# An antibody Fv against a helical patch of aryl-sulfate sulfotransferase

An aspartate stands out on the helical face of this site, a negative charge among residues that are mostly nonpolar. The target is aryl-sulfate sulfotransferase from Methylocystis bryophila, possibly a single domain of it, and the binder is an antibody Fv.

Target sequence: MEKNLDPGPPQKRSITIAGHKTSVSLEAAFWNVLRQLALDEGSSLAALVAKVDAGRGKANLSSALRVYALERTARAE

Starting Fv: VH: QVQLVQSGAEVRKPGASVKVSCKASGDTFNLSVISWVRQAPGQGLEWMGSILVVFRFPAYAQKFQGRVTITADESTSTAYMELSSLRSEDTAIYYCARRGITPAYLDSWGKGTLVTVSS VL: DIQMTQSPSTLSASIGDRVTITCRASEGKNKSAAWYQQKPGKAPKLLIYKTSNLSSGAPSRFSGSGSGTDFTLTISSLQPDDFATYYCQQSDGFKITFGGGTKLEIK

Modelled complex:
């Protein structure tokens, strides 16, 4: 029960964004959180990823998604 | 519907520690924030701390910082709260409660664990 | 930190009365509140979420409202089963703040 967190390897998924396929690699925990956030917002996972992608500026997409997941869970309303 | 099953009543002497468990049933433990709330006899509800299970990020009330440790074990779907350096005023019922990762309210509560600290 | 000032601390009322319990947050505009009902010897139970939404299984005589930092719980017609203590609650991230509670006693 007091084991160190083991996030497991990144899992690669292909997501279609604005008509092109983008490859995204994230650990299972982040995919689980992002899927739930999409459900809570009434959107698809692809739409959520597209939204984050559009607003990430120069950040790597996987990194932007991890930060998004952290910020949205920390700002629970 | 998530059910939260808490460990049984505990008796401790001042200065000791106690660890209370909270086992969740259902599929949502990983995507839960488990909160610990205590209630001294005749008193109101007092938040002690929470853990976002998926990221193992605990947050603690300032009053308990340094004395409380909240952990979670995904393999057994169990959260734990450990309170150290116990005093008589720590005598209370300790509840675990759950919310999802987005909502800001506690939708499921355990039945509580009585911890009695007596000399 | 946010403080929640809940009033009254004790309320005596008769069956059939309309009762109102209030809660004021010390800061934090545009936040919502939750309300919990607790009967003696039992865990609290979620009654109202997001200020005005009735929790599944809660009687329709309960309602919530609020704006800014002021929130209310209303029971339109008090029933014997409503004899309990009520708590308001807000969150700020992972931090949770409860009001001091209102013990509702039947006259």
């Amino acid at each position: 029960m007091e084991k160190n967190l083991d996030p497991g390897p990144p899992q690669k998924r292909s997501i279609t964004i604005a008509g092109h396929k983008t490859s995204v690699s994230l650990e299972a925990a982040f995919w689980n959180v992002l899927r739930q956030l999409a459900l809570d917002e009434g959107s698809s996972l692809a739409a959520l990823v597209a939204k984050v992608d559009a607003g990430r500026g120069k950040a790597n997409l996987s990194s932007a998604l991890r930060v998004y997941a952290l910020e949205r869970t920390a700002r629970a309303e | 519907q998530v059910q939260l099953v808490q460990s049984g009543a505990e008796v401790r002497k001042p200065g000791a520690s106690v660890k209370v468990s909270c086992k969740a049933s259902g599929d949502t433990f990983n995507l839960s924030v488990i909160s610990w709330v205590r209630q001294a006899p005749g008193q109101g509800l007092e938040w002690m701390g929470s853990i976002l299970v998926v990221f193992r990020f605990p947050a603690y009330a300032q009053k308990f910082q340094g004395r409380v440790t909240i952990t979670a074990d995904e393999s057994t779907s169990t959260a734990y709260m450990e309170l150290s350096s116990l005093r008589s005023e720590d005598t209370a019922i300790y509840y675990c409660a759950r919310r999802g990762i987005t909502p800001a309210y506690l939708d499921s509560w355990g039945k509580g664990t009585l911890v009695t600290v007596s000399s | 930190d946010i403080q929640m000032t809940q009033s009254p601390s004790t309320l005596s009322a008769s069956i059939g009365d309309r009762v109102t319990i209030t809660c004021r947050a010390s800061e934090g505009k545009n936040k919502s509140a939750a309300w919990y009902q607790q009967k003696p010897g039992k865990a609290p139970k979620l009654l109202i979420y997001k200020t005005s939404n009735l929790s599944s299984g809660a009687p329709s005589r309960f309602s919530g409202s609020g704006s800014g930092t002021d929130f209310t719980l209303t029971i339109s017609s008090l029933q014997p089963d409503d004899f309990a203590t009520y708590y308001c609650q807000q969150s700020d991230g992972f931090k949770i703040t409860f009001g001091g509670g209102t013990k509702l006693e039947i006259k």

Each chain is numbered sequentially, without an antibody numbering scheme. All binding outcomes here are computed from the interfaces of predicted structures, not measured.

In the starting model, heavy-chain Leu31, Val54, Phe55 and Ile101 gather around target Val33. Heavy-chain Thr102 hydrogen-bonds to the aspartate, target Asp40, while light-chain Phe94 rests against target Thr73 and Ala74. Each variant is compared with its parent, the best design so far.

## Heavy-chain Pro103→Lys

With Pro103→Lys in CDR-H3, predicted affinity is higher, and the change is kept. Lysine, like proline, only grazes target Ala76 and Glu77. Heavy-chain Thr102 gains contact with target Leu37, while heavy-chain Phe57 leaves target Leu70. Removing proline's backbone constraint may help the loop settle.

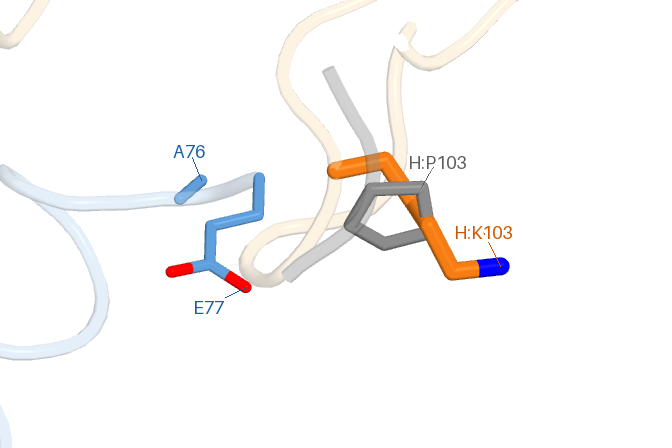
Heavy-chain Pro103→Lys, with the old side chain in gray, the new one in orange, and target Ala76 and Glu77 in blue. Only one of the repeated predictions is pictured each time, with dashes for its possible hydrogen bonds; a bond that most other predictions lack is treated as absent in the text.

## Heavy-chain Arg99→Asn

The Arg99→Asn variant scores below the parent and is dropped. This CDR-H3 arginine just reaches target Thr73 and Ala76, whereas asparagine makes no consistent contact. Heavy-chain Ala104 gains packing against target Ala76, but the backbone hydrogen bond between heavy-chain Thr102 and target Glu77 disappears, suggesting that arginine helps position the loop.

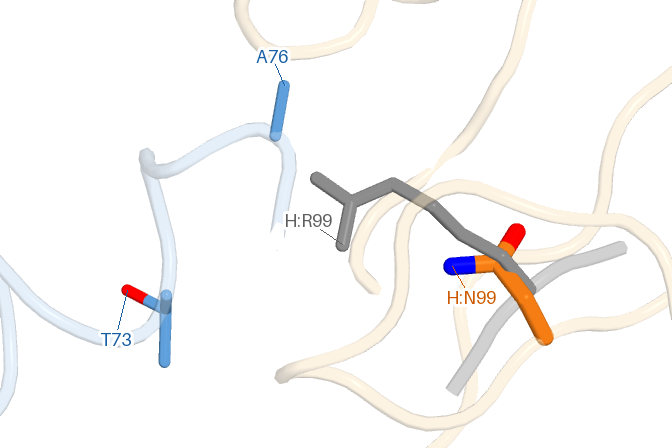
Heavy-chain Arg99→Asn beside target Thr73 and Ala76.

## Heavy-chain Arg56→Lys

Arg56→Lys in CDR-H2 leaves predicted binding about the same, so arginine stays. Faint contacts with target Lys3, Asn4 and Leu5 give way to firmer contact with Asn4 alone. Either long, positive side chain seems acceptable near the target's N-terminus.

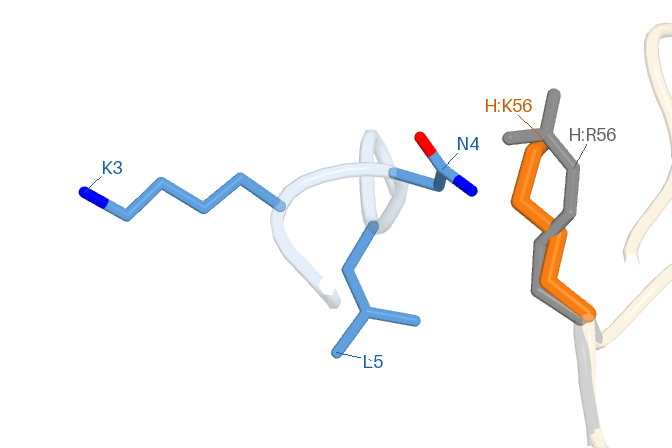
Heavy-chain Arg56→Lys with target Lys3, Asn4 and Leu5.

## Heavy-chain Thr102→Lys

Predicted binding is far weaker with Thr102→Lys, and the parent stands. This CDR-H3 threonine lies against target Leu37, hydrogen-bonds to Asp40 and pairs its backbone with that of Glu77. The lysine variant cannot be placed reliably on the target. Although its charge complements aspartate, lysine is probably too long for a space that suits a compact hydroxyl-bearing residue.

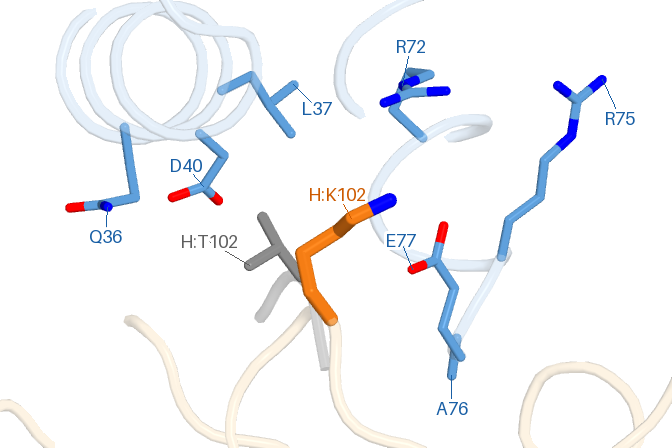
Heavy-chain Thr102→Lys among target residues including Leu37, Asp40 and Glu77.

## Heavy-chain Leu31→Ala

Leu31→Ala in CDR-H1 gives a poorer predicted binder and is set aside. Leucine covers target Asn32 and Gln36, one helical turn apart. A methyl group presumably cannot span that surface, although the variant's modelled placement is too uncertain to confirm this.

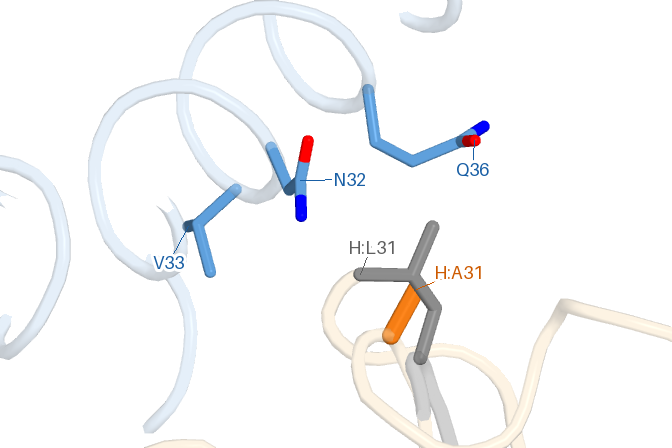
Heavy-chain Leu31→Ala next to target Asn32, Val33 and Gln36.

## Light-chain Gly93→Asp

The CDR-L3 variant Gly93→Asp scores above the parent and replaces it. Glycine forms a backbone hydrogen bond with target Ala74, which aspartate only brushes in this model. Meanwhile, target Asp40 gains a salt bridge to heavy-chain Lys103 and loses its packing against heavy-chain Thr102. The benefit may therefore be indirect, arising from how the Fv sits.

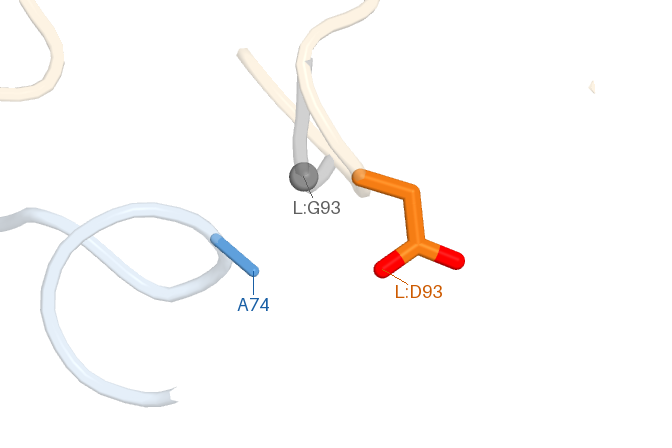
Light-chain Gly93→Asp near target Ala74.

## Light-chain Phe94→Asn

Predicted binding is stronger after Phe94→Asn, which is carried forward. The CDR-L3 phenylalanine leans on target Leu70, Thr73 and Ala74, while asparagine merely skims the last two. Heavy-chain Arg56 gains a hydrogen bond to the backbone of target Asp6. A smaller residue here may allow a better fit elsewhere, outweighing the lost packing.

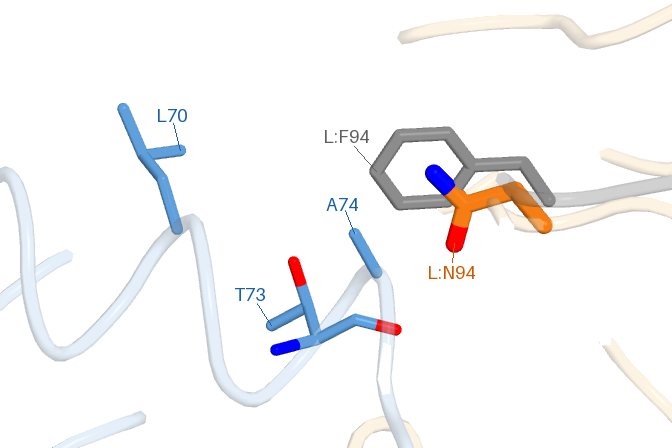
Light-chain Phe94→Asn with target Leu70, Thr73 and Ala74.

## Light-chain Asn94→Gln

For Asn94→Gln, predicted affinity is lower, and asparagine is retained. Glutamine loses the light contact with target Thr73 and Ala74, although light-chain Asp93 now packs against the latter. Since both side chains end in an amide, the extra length is the likely cause.

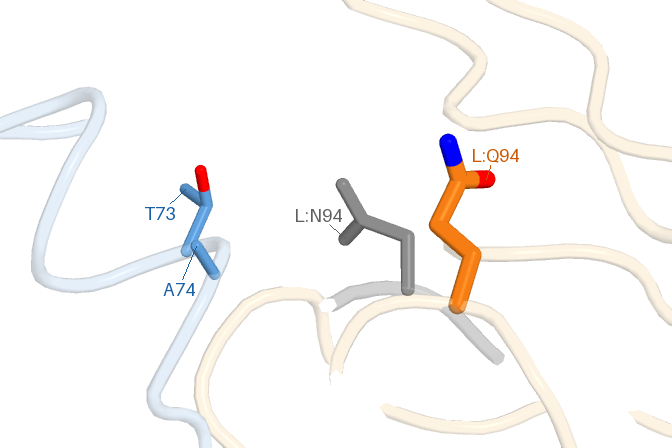
Light-chain Asn94→Gln beside target Thr73 and Ala74.

## Heavy-chain Tyr105→Trp

Tyr105→Trp in CDR-H3 scores roughly level with the parent and is not adopted. The larger ring turns a marginal contact with target Glu77 into close packing, but heavy-chain Ile101 loses target Val33. The two effects may cancel.

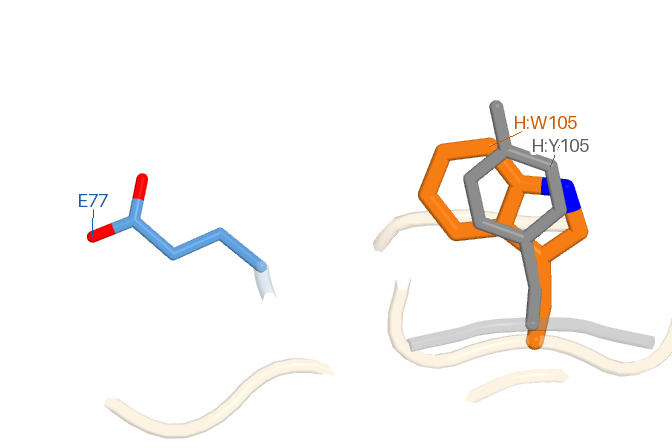
Heavy-chain Tyr105→Trp next to target Glu77.

## Heavy-chain Phe57→Ile

The Phe57→Ile variant is a poorer predicted binder, so phenylalanine remains. Neither residue at this CDR-H2 position holds a consistent target contact in this comparison, leaving no direct explanation. Farther away, heavy-chain Val54 gains contact with target Val33, and light-chain Asp93 loses a backbone hydrogen bond to target Ala74 that is present in the current parent.

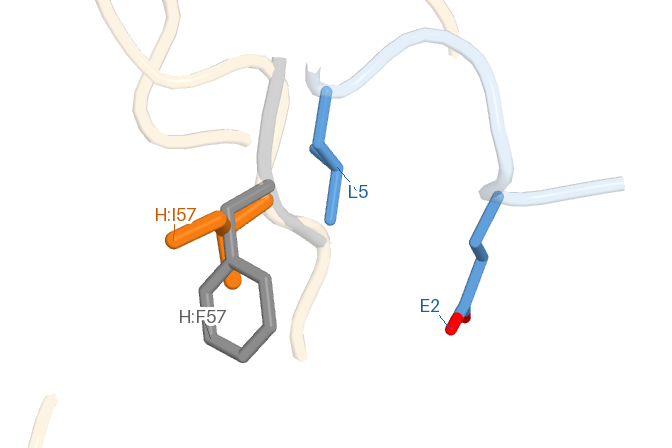
Heavy-chain Phe57→Ile with target Glu2 and Leu5.

## Light-chain Asn94→Arg

Asn94→Arg makes predicted binding weaker and is discarded. Arginine engages more closely than asparagine, hydrogen-bonding to target Thr73 and resting against Ala74, and heavy-chain Val54, Ile101 and Thr102 also gain packing. However, polar links disappear between heavy-chain Arg56 and target Asp6, heavy-chain Lys103 and target Asp40, and light-chain Asp93 and target Ala74. Accommodating the long side chain appears to cost more than it returns.

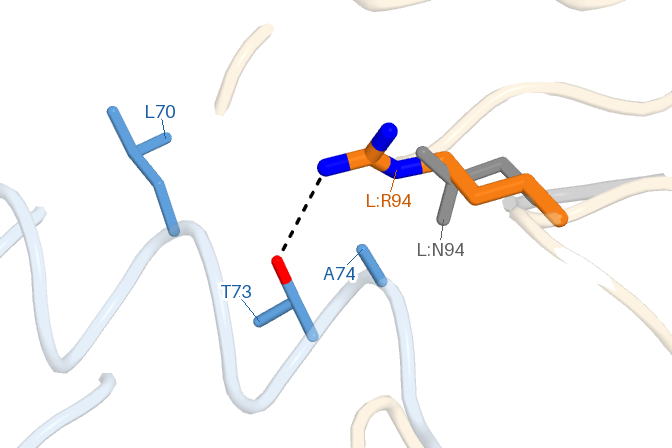
Light-chain Asn94→Arg near target Leu70, Thr73 and Ala74.

## Light-chain Asn94→Met

The Asn94→Met variant scores far below the parent, which is retained. Methionine gives up asparagine's faint contacts with target Thr73 and Ala74. The same polar links break as with arginine, despite added packing by heavy-chain Val54 and light-chain Asp93. Together, the variants at this position suggest a preference for a short, polar side chain.

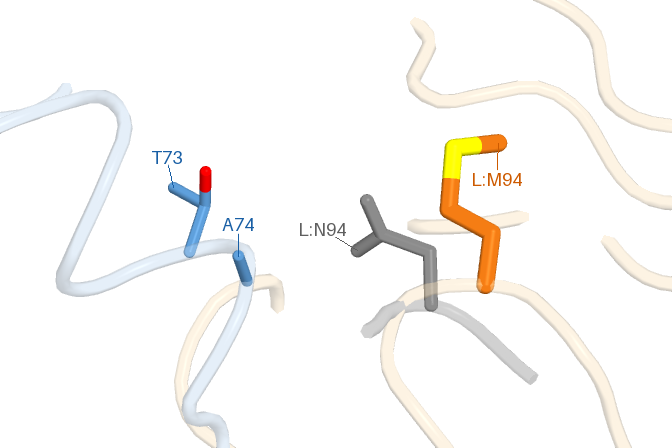
Light-chain Asn94→Met alongside target Thr73 and Ala74.

## Heavy-chain Ala104→Trp

Predicted affinity is much lower with Ala104→Trp in CDR-H3, so alanine stays. Alanine sits against target Glu77, whereas tryptophan meets target Ala74 and the Fv shifts. New packing forms elsewhere, but heavy-chain Arg56, Thr102 and Lys103 lose their polar links to target Asp6, Glu77 and Asp40, respectively. The indole ring is probably too bulky for the original arrangement.

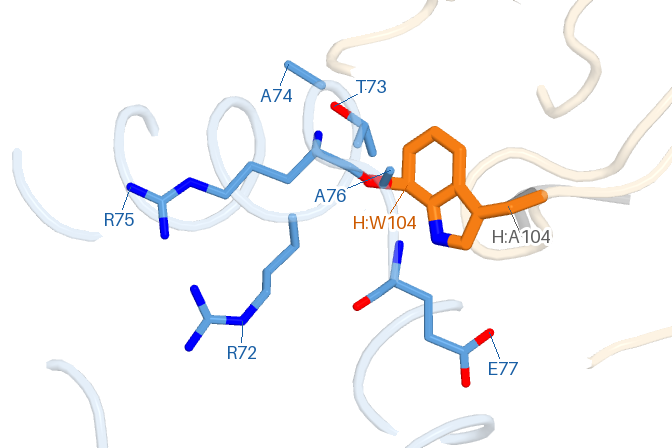
Heavy-chain Ala104→Trp with the target stretch from Arg72 to Glu77.

## Heavy-chain Phe55→Ile

Phe55→Ile in CDR-H2 yields a far poorer predicted binder and is not kept. Phenylalanine bridges target Ala29, Phe30 and Val33 on one helix and Leu70 on another, while isoleucine retains only Phe30 and Leu70. Contacts appear elsewhere, but heavy-chain Asn30 and Arg56 lose hydrogen bonds, and heavy-chain Leu31 leaves target Val33. Hydrophobicity alone seems insufficient without the breadth of the ring.

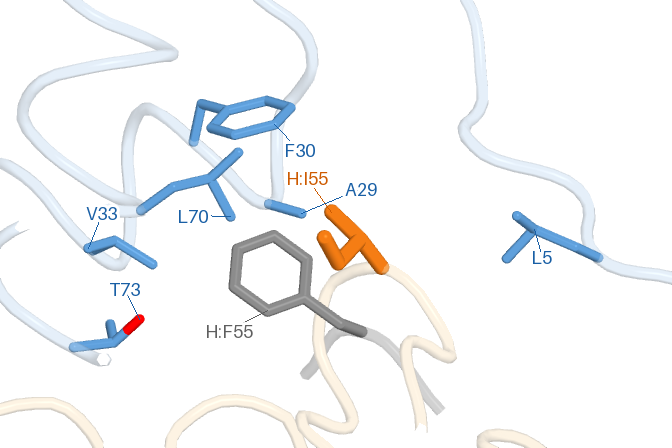
Heavy-chain Phe55→Ile among target residues including Ala29, Phe30, Val33 and Leu70.

## Light-chain Asp92→Leu

The Asp92→Leu variant is a better predicted binder and becomes the parent. Both residues at this CDR-L3 position brush target Ala74, and leucine also just reaches Arg75. Heavy-chain Phe57 gains contact with target Leu5, while heavy-chain Thr102 loses its backbone bond to target Glu77. These mixed shifts do not clearly explain the gain.

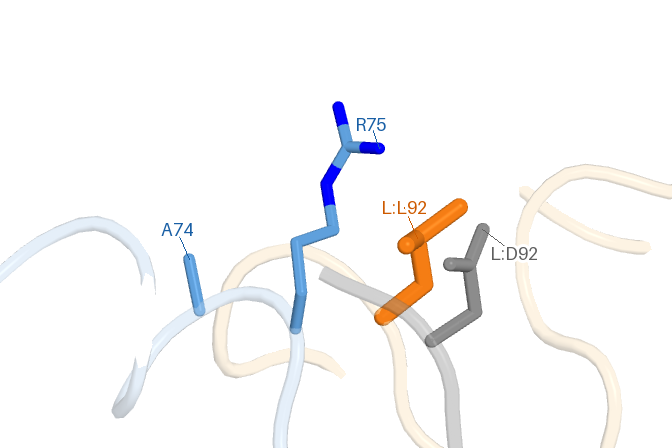
Light-chain Asp92→Leu beside target Ala74 and Arg75.

## Heavy-chain Pro103→Lys + light-chain Asp92→Leu + Gly93→Asp + Phe94→Asn

The best design combines these changes and scores far above the starting Fv, with a confidently modelled interface.

Final Fv: VH: QVQLVQSGAEVRKPGASVKVSCKASGDTFNLSVISWVRQAPGQGLEWMGSILVVFRFPAYAQKFQGRVTITADESTSTAYMELSSLRSEDTAIYYCARRGITKAYLDSWGKGTLVTVSS VL: DIQMTQSPSTLSASIGDRVTITCRASEGKNKSAAWYQQKPGKAPKLLIYKTSNLSSGAPSRFSGSGSGTDFTLTISSLQPDDFATYYCQQSLDNKITFGGGTKLEIK

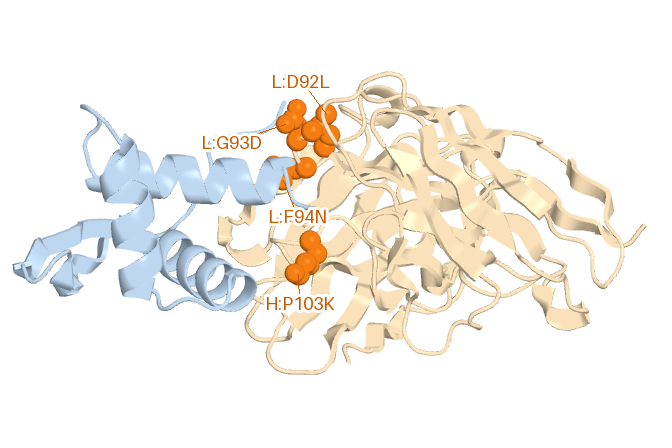
The final complex, with the target in pale blue, the binder in pale orange and the side chains that differ from the start as orange spheres.

The predictions favor an interface carried mainly by the heavy chain: an aromatic ring at position 55 spanning the nonpolar helical patch, leucine at 31 along the neighboring surface, and a compact threonine at 102 hydrogen-bonded to target Asp40. Positive charge suits heavy-chain position 103, where lysine forms a salt bridge with that aspartate, and arginine is preferred over asparagine at 99.

On the light chain, they favor leucine at 92, a short asparagine at 94, and aspartate at 93, which in the final model bonds to the backbone of target Ala74 and pairs with target Arg75. They disfavor larger residues at light-chain 94 and, on the heavy chain, lysine at 102, bulk at 104, trimming at 31 and isoleucine at 55 or 57. Extra local contact is not expected to help when it disrupts the polar links across the rest of the site.